# Designing a minibinder for a Desulforhabdus response regulatory domain

The target is a response regulatory domain-containing protein from Desulforhabdus.

Target sequence: MLIIEADDLFRRNISERLRLENYEIFEANGETEAKNIIRRTDVDVVLLGLASIKKRGLALLKEIKELRPLTEVILMTPSEGLSLTLSIEGMKLGAFDDLLVPFDMETLLERVEEAFRQKKRKSGRRRSSTEVAEEERSNEDLSGKAKI

Starting binder sequence: SEAKEELLEAADDIEEYVEENFSPKQYEEAEEIIEEALEVIAENPDDEELLIKALRRVRERFFRLIREAQ

Computed backbone of the complex, before any changes:
Amino acid sequence: MLIIEADDLFRRNISERLRLENYEIFEANGETEAKNIIRRTDVDVVLLGLASIKKRGLALLKEIKELRPLTEVILMTPSEGLSLTLSIEGMKLGAFDDLLVPFDMETLLERVEEAFRQKKRKSGRRRSSTEVAEEERSNEDLSGKAKI
Amino acid sequence: SEAKEELLEAADDIEEYVEENFSPKQYEEAEEIIEEALEVIAENPDDEELLIKALRRVRERFFRLIREAQ
């Protein structure tokens, strides 16, 4: 999964917590680095920080969904000075969810897990007749993530 | 309070989105979300901590509803 956040301390804290859950983490501090990673790598889930890039973050979200339609994007929105309007625009562009910063890490982990499940469901719809074998493997993989 | 104003604004934004983007069969859950927000405000107009929790819950419920509607 990819974390796009300009605040180095915040990005590192999120990355460290997610690595404890055995996620493979790519990090970007801005749009250019993020686009390079998305072009090279089939990323399942993206965390996109909106604090510093606001409307440009929505343009980046749109580009990510155009390049990788099955990639799920979770927005990280600062609570101060923002209405639901920016978050609603993100959902219209195909974001999976929006989290108000600050959030509990338990909430983040739950939403990341939900985003991975959503990606699997969308992939399953496109492969109707062969999906049974992958569901069995996915169910076995998920057993280890039930621990917190 | 600031949380009260944000929660009221969230309710207005939800109502506007629903009117523009939802079919009538999707209205019921959206109306329940708006009702919850207004009830918390009416019962707890000065409890900033509770209003912030309500704002997070309302946002969560609404975004889940949008995902389900595709």

Every structure and every change in binding described here is computed, not measured.

## The binder's third helix

Is the design with E60H and F63L predicted to bind better than the starting one? Yes, far better, and it becomes the running best. The start has no reliable modelled placement on the target. Now the binder's Leu63 nestles against the target's Ser87, Ile88, Met91 and Asp98, while His60 hydrogen-bonds to the target's Asp97 and Arg111 and rests against that arginine. Leucine may fit this partly greasy patch better than a rigid ring, and histidine may avoid repulsion from Asp97. The swaps arrive together, so neither can claim the credit.

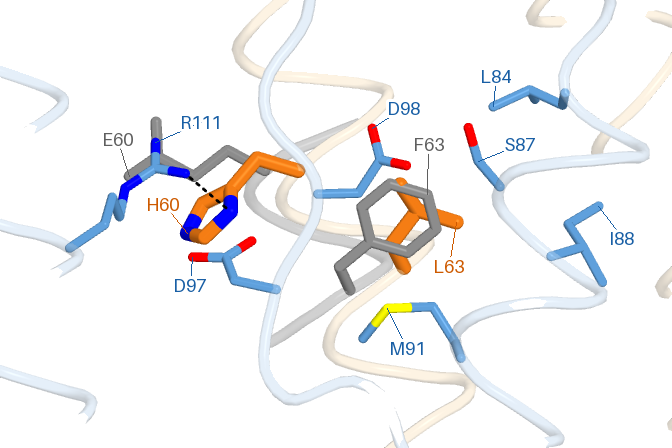
F63L and E60H are shown near the target's Ile88, Met91, Asp97 and Arg111, with old side chains gray, new ones orange and target residues blue. These views use one predicted model apiece and draw its polar contacts as dashes; a bond that most other predictions lack is treated as absent in the text.

If F62Y and L63D were made, would the binder lose grip? Yes, its predicted grip would loosen sharply, so both are dropped. The binder's Phe62 and Leu63 both lean on the target's Ile88, whereas the new design cannot be placed with confidence. Burying a charge beside Met91 and the acidic Asp98 is probably costly, though tyrosine's added hydroxyl may contribute.

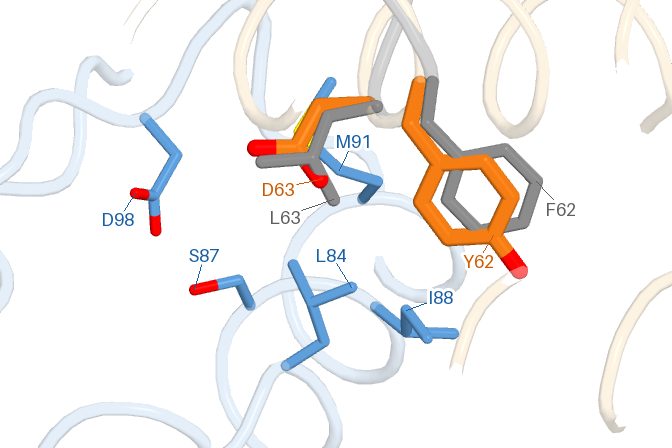
L63D and F62Y are laid onto the earlier design's pose, near the target's Ile88, Met91 and Asp98.

What's the binding verdict on R59M with L63H? Unfavorable: predicted binding is much weaker, and neither is kept. The binder's Arg59 hydrogen-bonds to the target's Ser87 and lies against Leu100. With that residue and Leu63 replaced, no dependable arrangement emerges. Both failed replacements of Leu63 are more polar, suggesting a need for a hydrophobic side chain, but each comes with another swap.

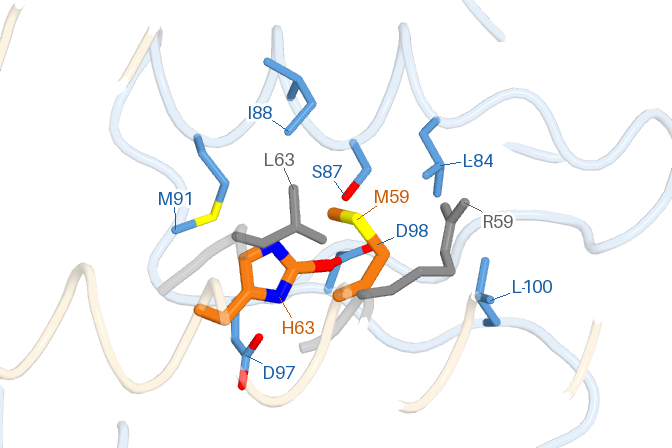
L63H and R59M are shown near the target's Ser87, Ile88, Met91 and Leu100.

## The flanks of the interface

Is the design with D13E and R67G predicted to be the better binder? No, it is comparable, and the running best stays. In the binder's first helix, Asp13 sits against the target's Leu84, while Glu13 only grazes residues 82–84. In the third helix, Arg67 covers the target's Met91 and Phe96 and bonds to Phe96's backbone, while glycine merely brushes Met91. The binder's Gln70 also loses its bond to Met91's backbone. A new bond from the binder's Arg56 to the target's Leu100 backbone may compensate, or these outer contacts may matter little.

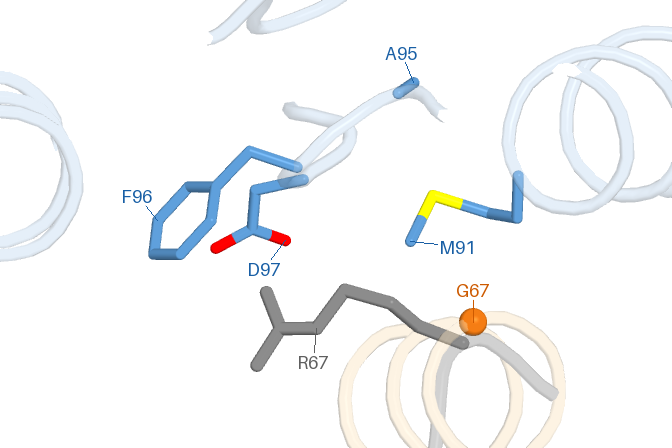
R67G is shown beside the target's Met91 and Phe96.

Would E6L cost the binder its grip? No, its modelled grip would tighten, and the swap is carried forward. Neither residue at this first-helix position touches the target steadily, and the binder's His60 loses its bond to the target's Asp97. The contacts do not explain the gain.

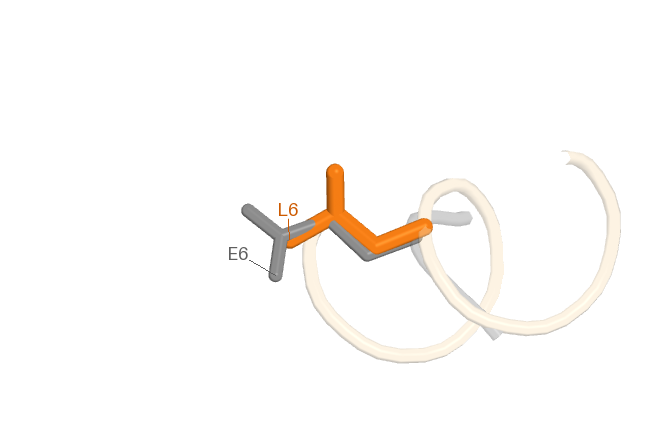
E6L is shown with no target residue close enough to draw.

## Binder position 59

What's the verdict on R59K? Unfavorable: binding is predicted to be much weaker, so arginine stays. In the running best, Arg59 lies against the target's Leu84 and Leu100, hydrogen-bonds to Ser87 and forms a salt bridge with Asp98. Lysine keeps the leucine contacts but bonds instead to the backbone of the target's Ser79 and Leu82. The binder shifts, gaining some contacts while losing others, including its His60 bond to the target's Arg111. Positive charge alone is evidently not enough.

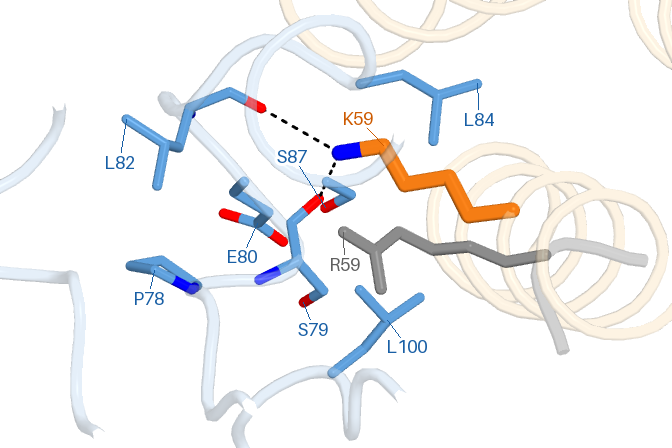
R59K is shown among the target's Ser79, Leu82, Leu84, Ser87 and Leu100.

Is the R59E design predicted to bind better? No, far worse, and it is discarded. Glutamate still meets the target's Leu84 and Leu100, but loses the Ser87 and Asp98 links and probably repels Asp98. The binder's Asp13, Leu55 and Leu63 also lose contacts with those leucines. New links from its His60 and Arg64 to the target's Asp97 do not make up the difference.

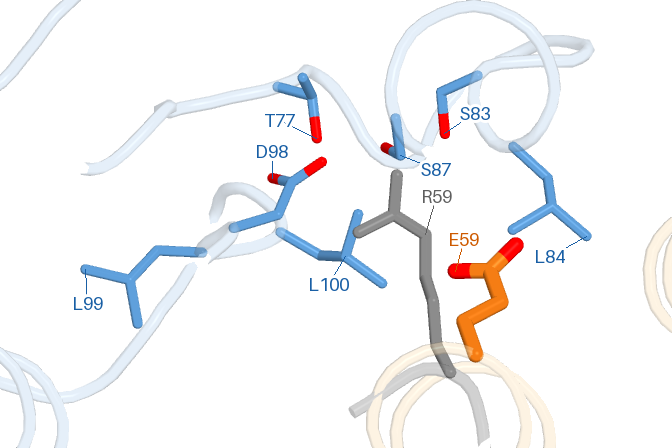
R59E is shown near the target's Leu84, Ser87, Asp98 and Leu100.

If R59V were made, would the grip loosen? No, the predicted grip stays about the same, and the running best keeps Arg59. Valine retains contact with the target's Leu84 and Leu100, although the binder's Leu63 slips off Leu84. Arginine's polar bonds are therefore dispensable in this model. A plausible reading is that the site accepts nonpolar packing, but tolerates a charge only if it is well paired, as arginine's is.

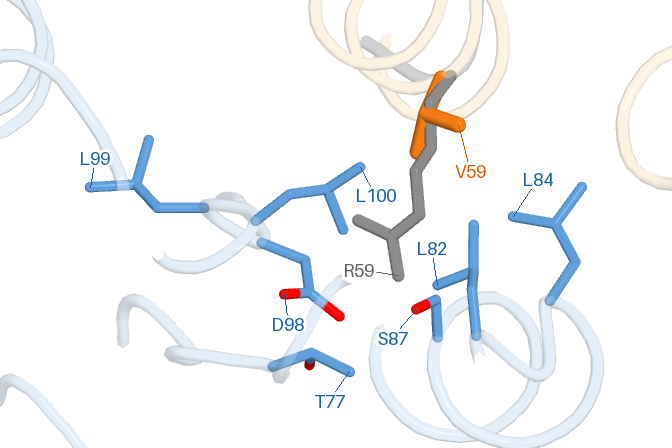
R59V is shown near the target's Leu84, Ser87, Asp98 and Leu100.

## Around the target's Leu100 and Ile88

What's the binding verdict on L55P with R56T? Indifferent: no real change is predicted, and neither is adopted. In the third helix, the binder's Leu55 rests on the target's Leu100 and Arg56 bonds to the target's Pro102 backbone. Pro55 only skims the target's Leu82, and Thr56 hardly reaches Leu100. Packing on the target's Leu84 also thins, while the binder's His60 regains its Asp97 bond. This edge seems forgiving, even of proline, which usually disturbs helices.

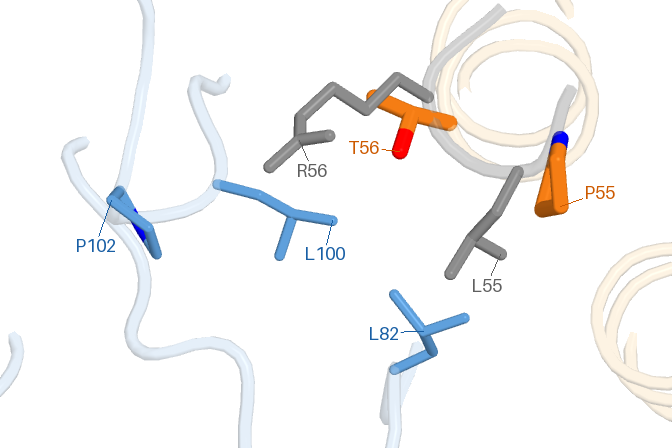
R56T and L55P are shown near the target's Leu82, Leu100 and Pro102.

Is the design with Y17D and L55M predicted to be the better binder? No, it is worse, and both swaps are left behind. Like leucine, the binder's Met55 lies on the target's Leu100. In the first helix, Asp17 keeps tyrosine's contact with the target's Ile88 and adds a salt bridge to Lys92, while the binder's Asp13 gains a bond to the target's Leu84 backbone. An exposed salt bridge may be a poor trade for a ring covering Ile88, though the methionine cannot be ruled out.

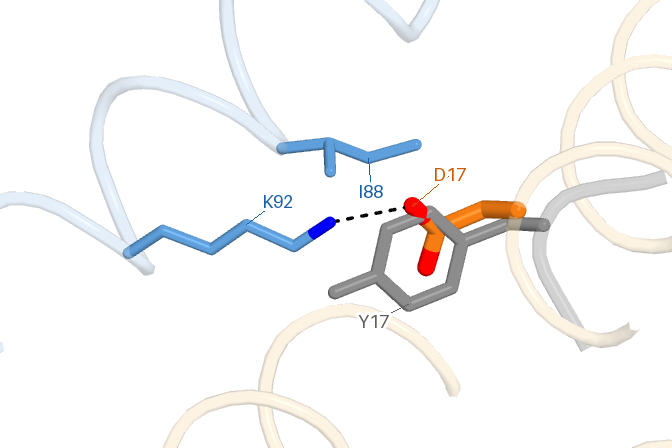
Y17D is shown beside the target's Ile88 and Lys92.

Would R56A loosen the binder's hold? No, the hold is expected to tighten, and this design becomes the running best. Arginine's bond to the target's Pro102 backbone disappears, but alanine settles against Leu100, and the binder's His60 again bonds to the target's Asp97. A small, helix-friendly residue may fit here at less cost than a long, flexible one. Since Thr56 brought no gain alongside Pro55, smaller size need not suffice.

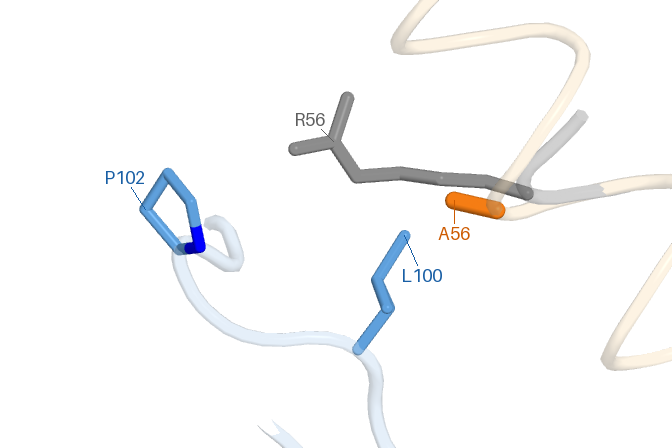
R56A is shown beside the target's Leu100 and Pro102.

## A binder loop

What's the verdict on P24G? Favorable: predicted binding is stronger, and the swap is kept. Neither residue at this loop position has lasting contact with the target, and the binder's Ile66 loses its touch on the target's Ile88. Glycine might let the helices settle differently, but the contacts offer no explanation.

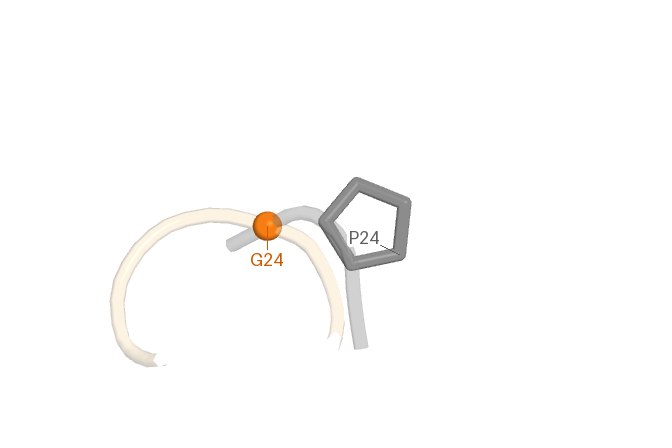
P24G is shown with no target residue near enough to draw.

## Facing the target's Arg111

Is the R64K design predicted to bind better? No, about equally, so Arg64 remains. This third-helix arginine forms salt bridges with the target's Asp97 and Glu114 but also lies near the positive Arg111. Lysine makes no persistent contact. Losing attraction and repulsion together may roughly cancel out.

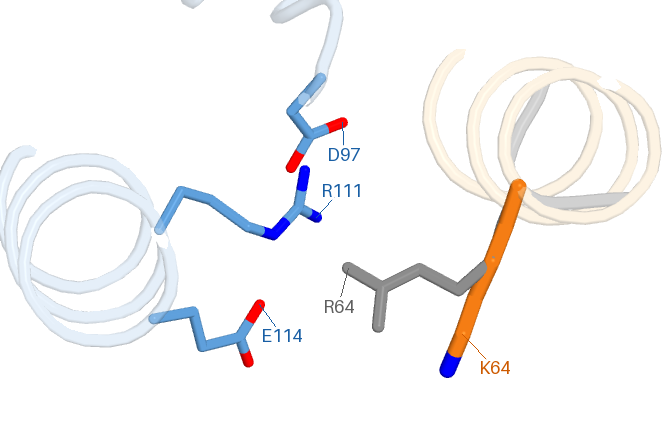
R64K is shown near the target's Asp97, Arg111 and Glu114.

If H60K were made, would the binder lose grip? Yes, its computed grip would loosen greatly, so His60 stays. Histidine rests against the target's Arg111 and hydrogen-bonds to it. Lysine still touches Arg111 but replaces that bond with like-charge repulsion, and the binder's Ala56 leaves the target's Leu100. A mostly neutral ring probably suits this spot between the target's Arg111 and Asp97.

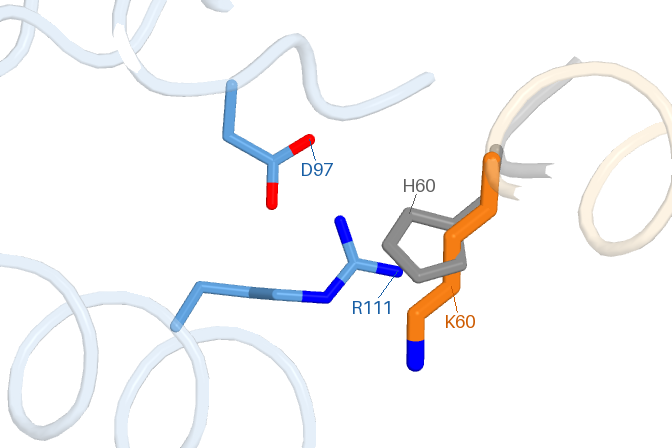
H60K is shown near the target's Asp97 and Arg111.

## The target's Glu80 loop and its neighbors

What's the binding verdict on E2R with I52M? Favorable: stronger binding is predicted, and both join the running best. At the start of the first helix, the binder's Glu2 sits near the target's like-charged Glu80. Arg2 lies against Glu80 and forms a salt bridge, and the binder's Leu6 now touches it too. In the third helix, Ile52 has no steady contact and Met52 just grazes the target's Ser79. Turning repulsion into attraction is the likelier cause, though it is not tested alone.

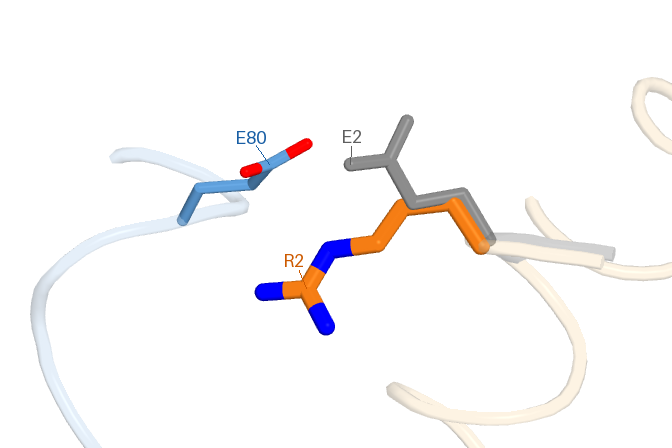
E2R is shown beside the target's Glu80.

Is the design with R2L and R59A predicted to be the better binder? No, far worse, and neither swap is kept. The binder's Leu2 and Leu6 both lose touch with the target's Glu80. Ala59 retains the target's Leu100 but gives up Leu84, Ser87 and Asp98, and smaller contact changes occur elsewhere. Alanine may be too small to span the leucines as valine does, but the lost Glu80 salt bridge could also be responsible.

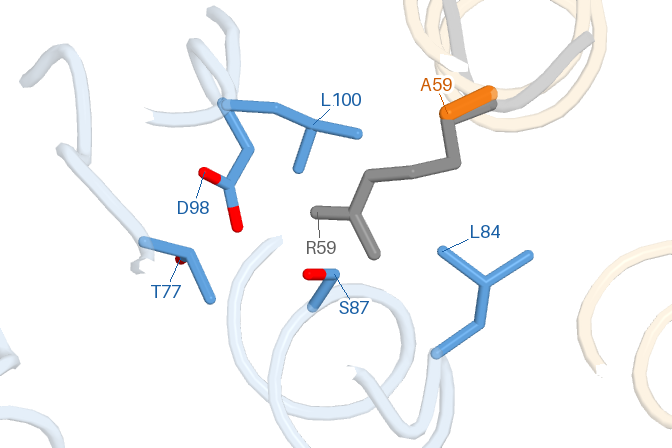
R59A is shown near the target's Leu84, Ser87, Asp98 and Leu100.

## What the target wants

The best design overall carries E2R, E6L, P24G, I52M, R56A, E60H and F63L. It is predicted to bind far better than the start, with a confidently modelled interface.

Final binder sequence: SRAKELLLEAADDIEEYVEENFSGKQYEEAEEIIEEALEVIAENPDDEELLMKALARVRHRFLRLIREAQ

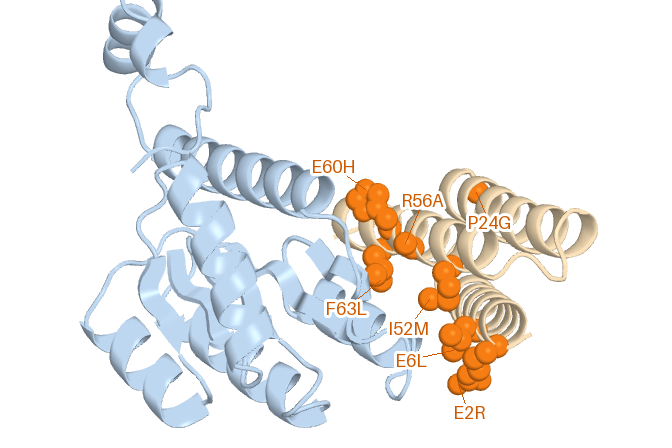
The whole final complex shows the target in pale blue, the binder in pale orange and the side chains that differ from the start as orange spheres.

The predictions favor hydrophobic cover over the target's Leu84, Ile88, Met91 and Leu100, supplied chiefly by the binder's third helix. Leu63 is central, supported by Phe62, Ile66 and the first helix's Ile14 and Tyr17. Binder position 59 favors arginine, paired with the target's Ser87 and Asp98, or nonpolar valine. Position 60 favors histidine against the target's Arg111, and position 56 favors alanine against Leu100. Arginine at binder position 2 appears to suit the target's Glu80. The binder's Leu6 and Gly24 help for unclear reasons, while positions 64 and 67 appear tolerant.

The predictions disfavor lysine or glutamate at binder position 59 and lysine at 60. On the weaker evidence of paired swaps, they also argue against polar residues at 63, aspartate at 17 and alanine at 59.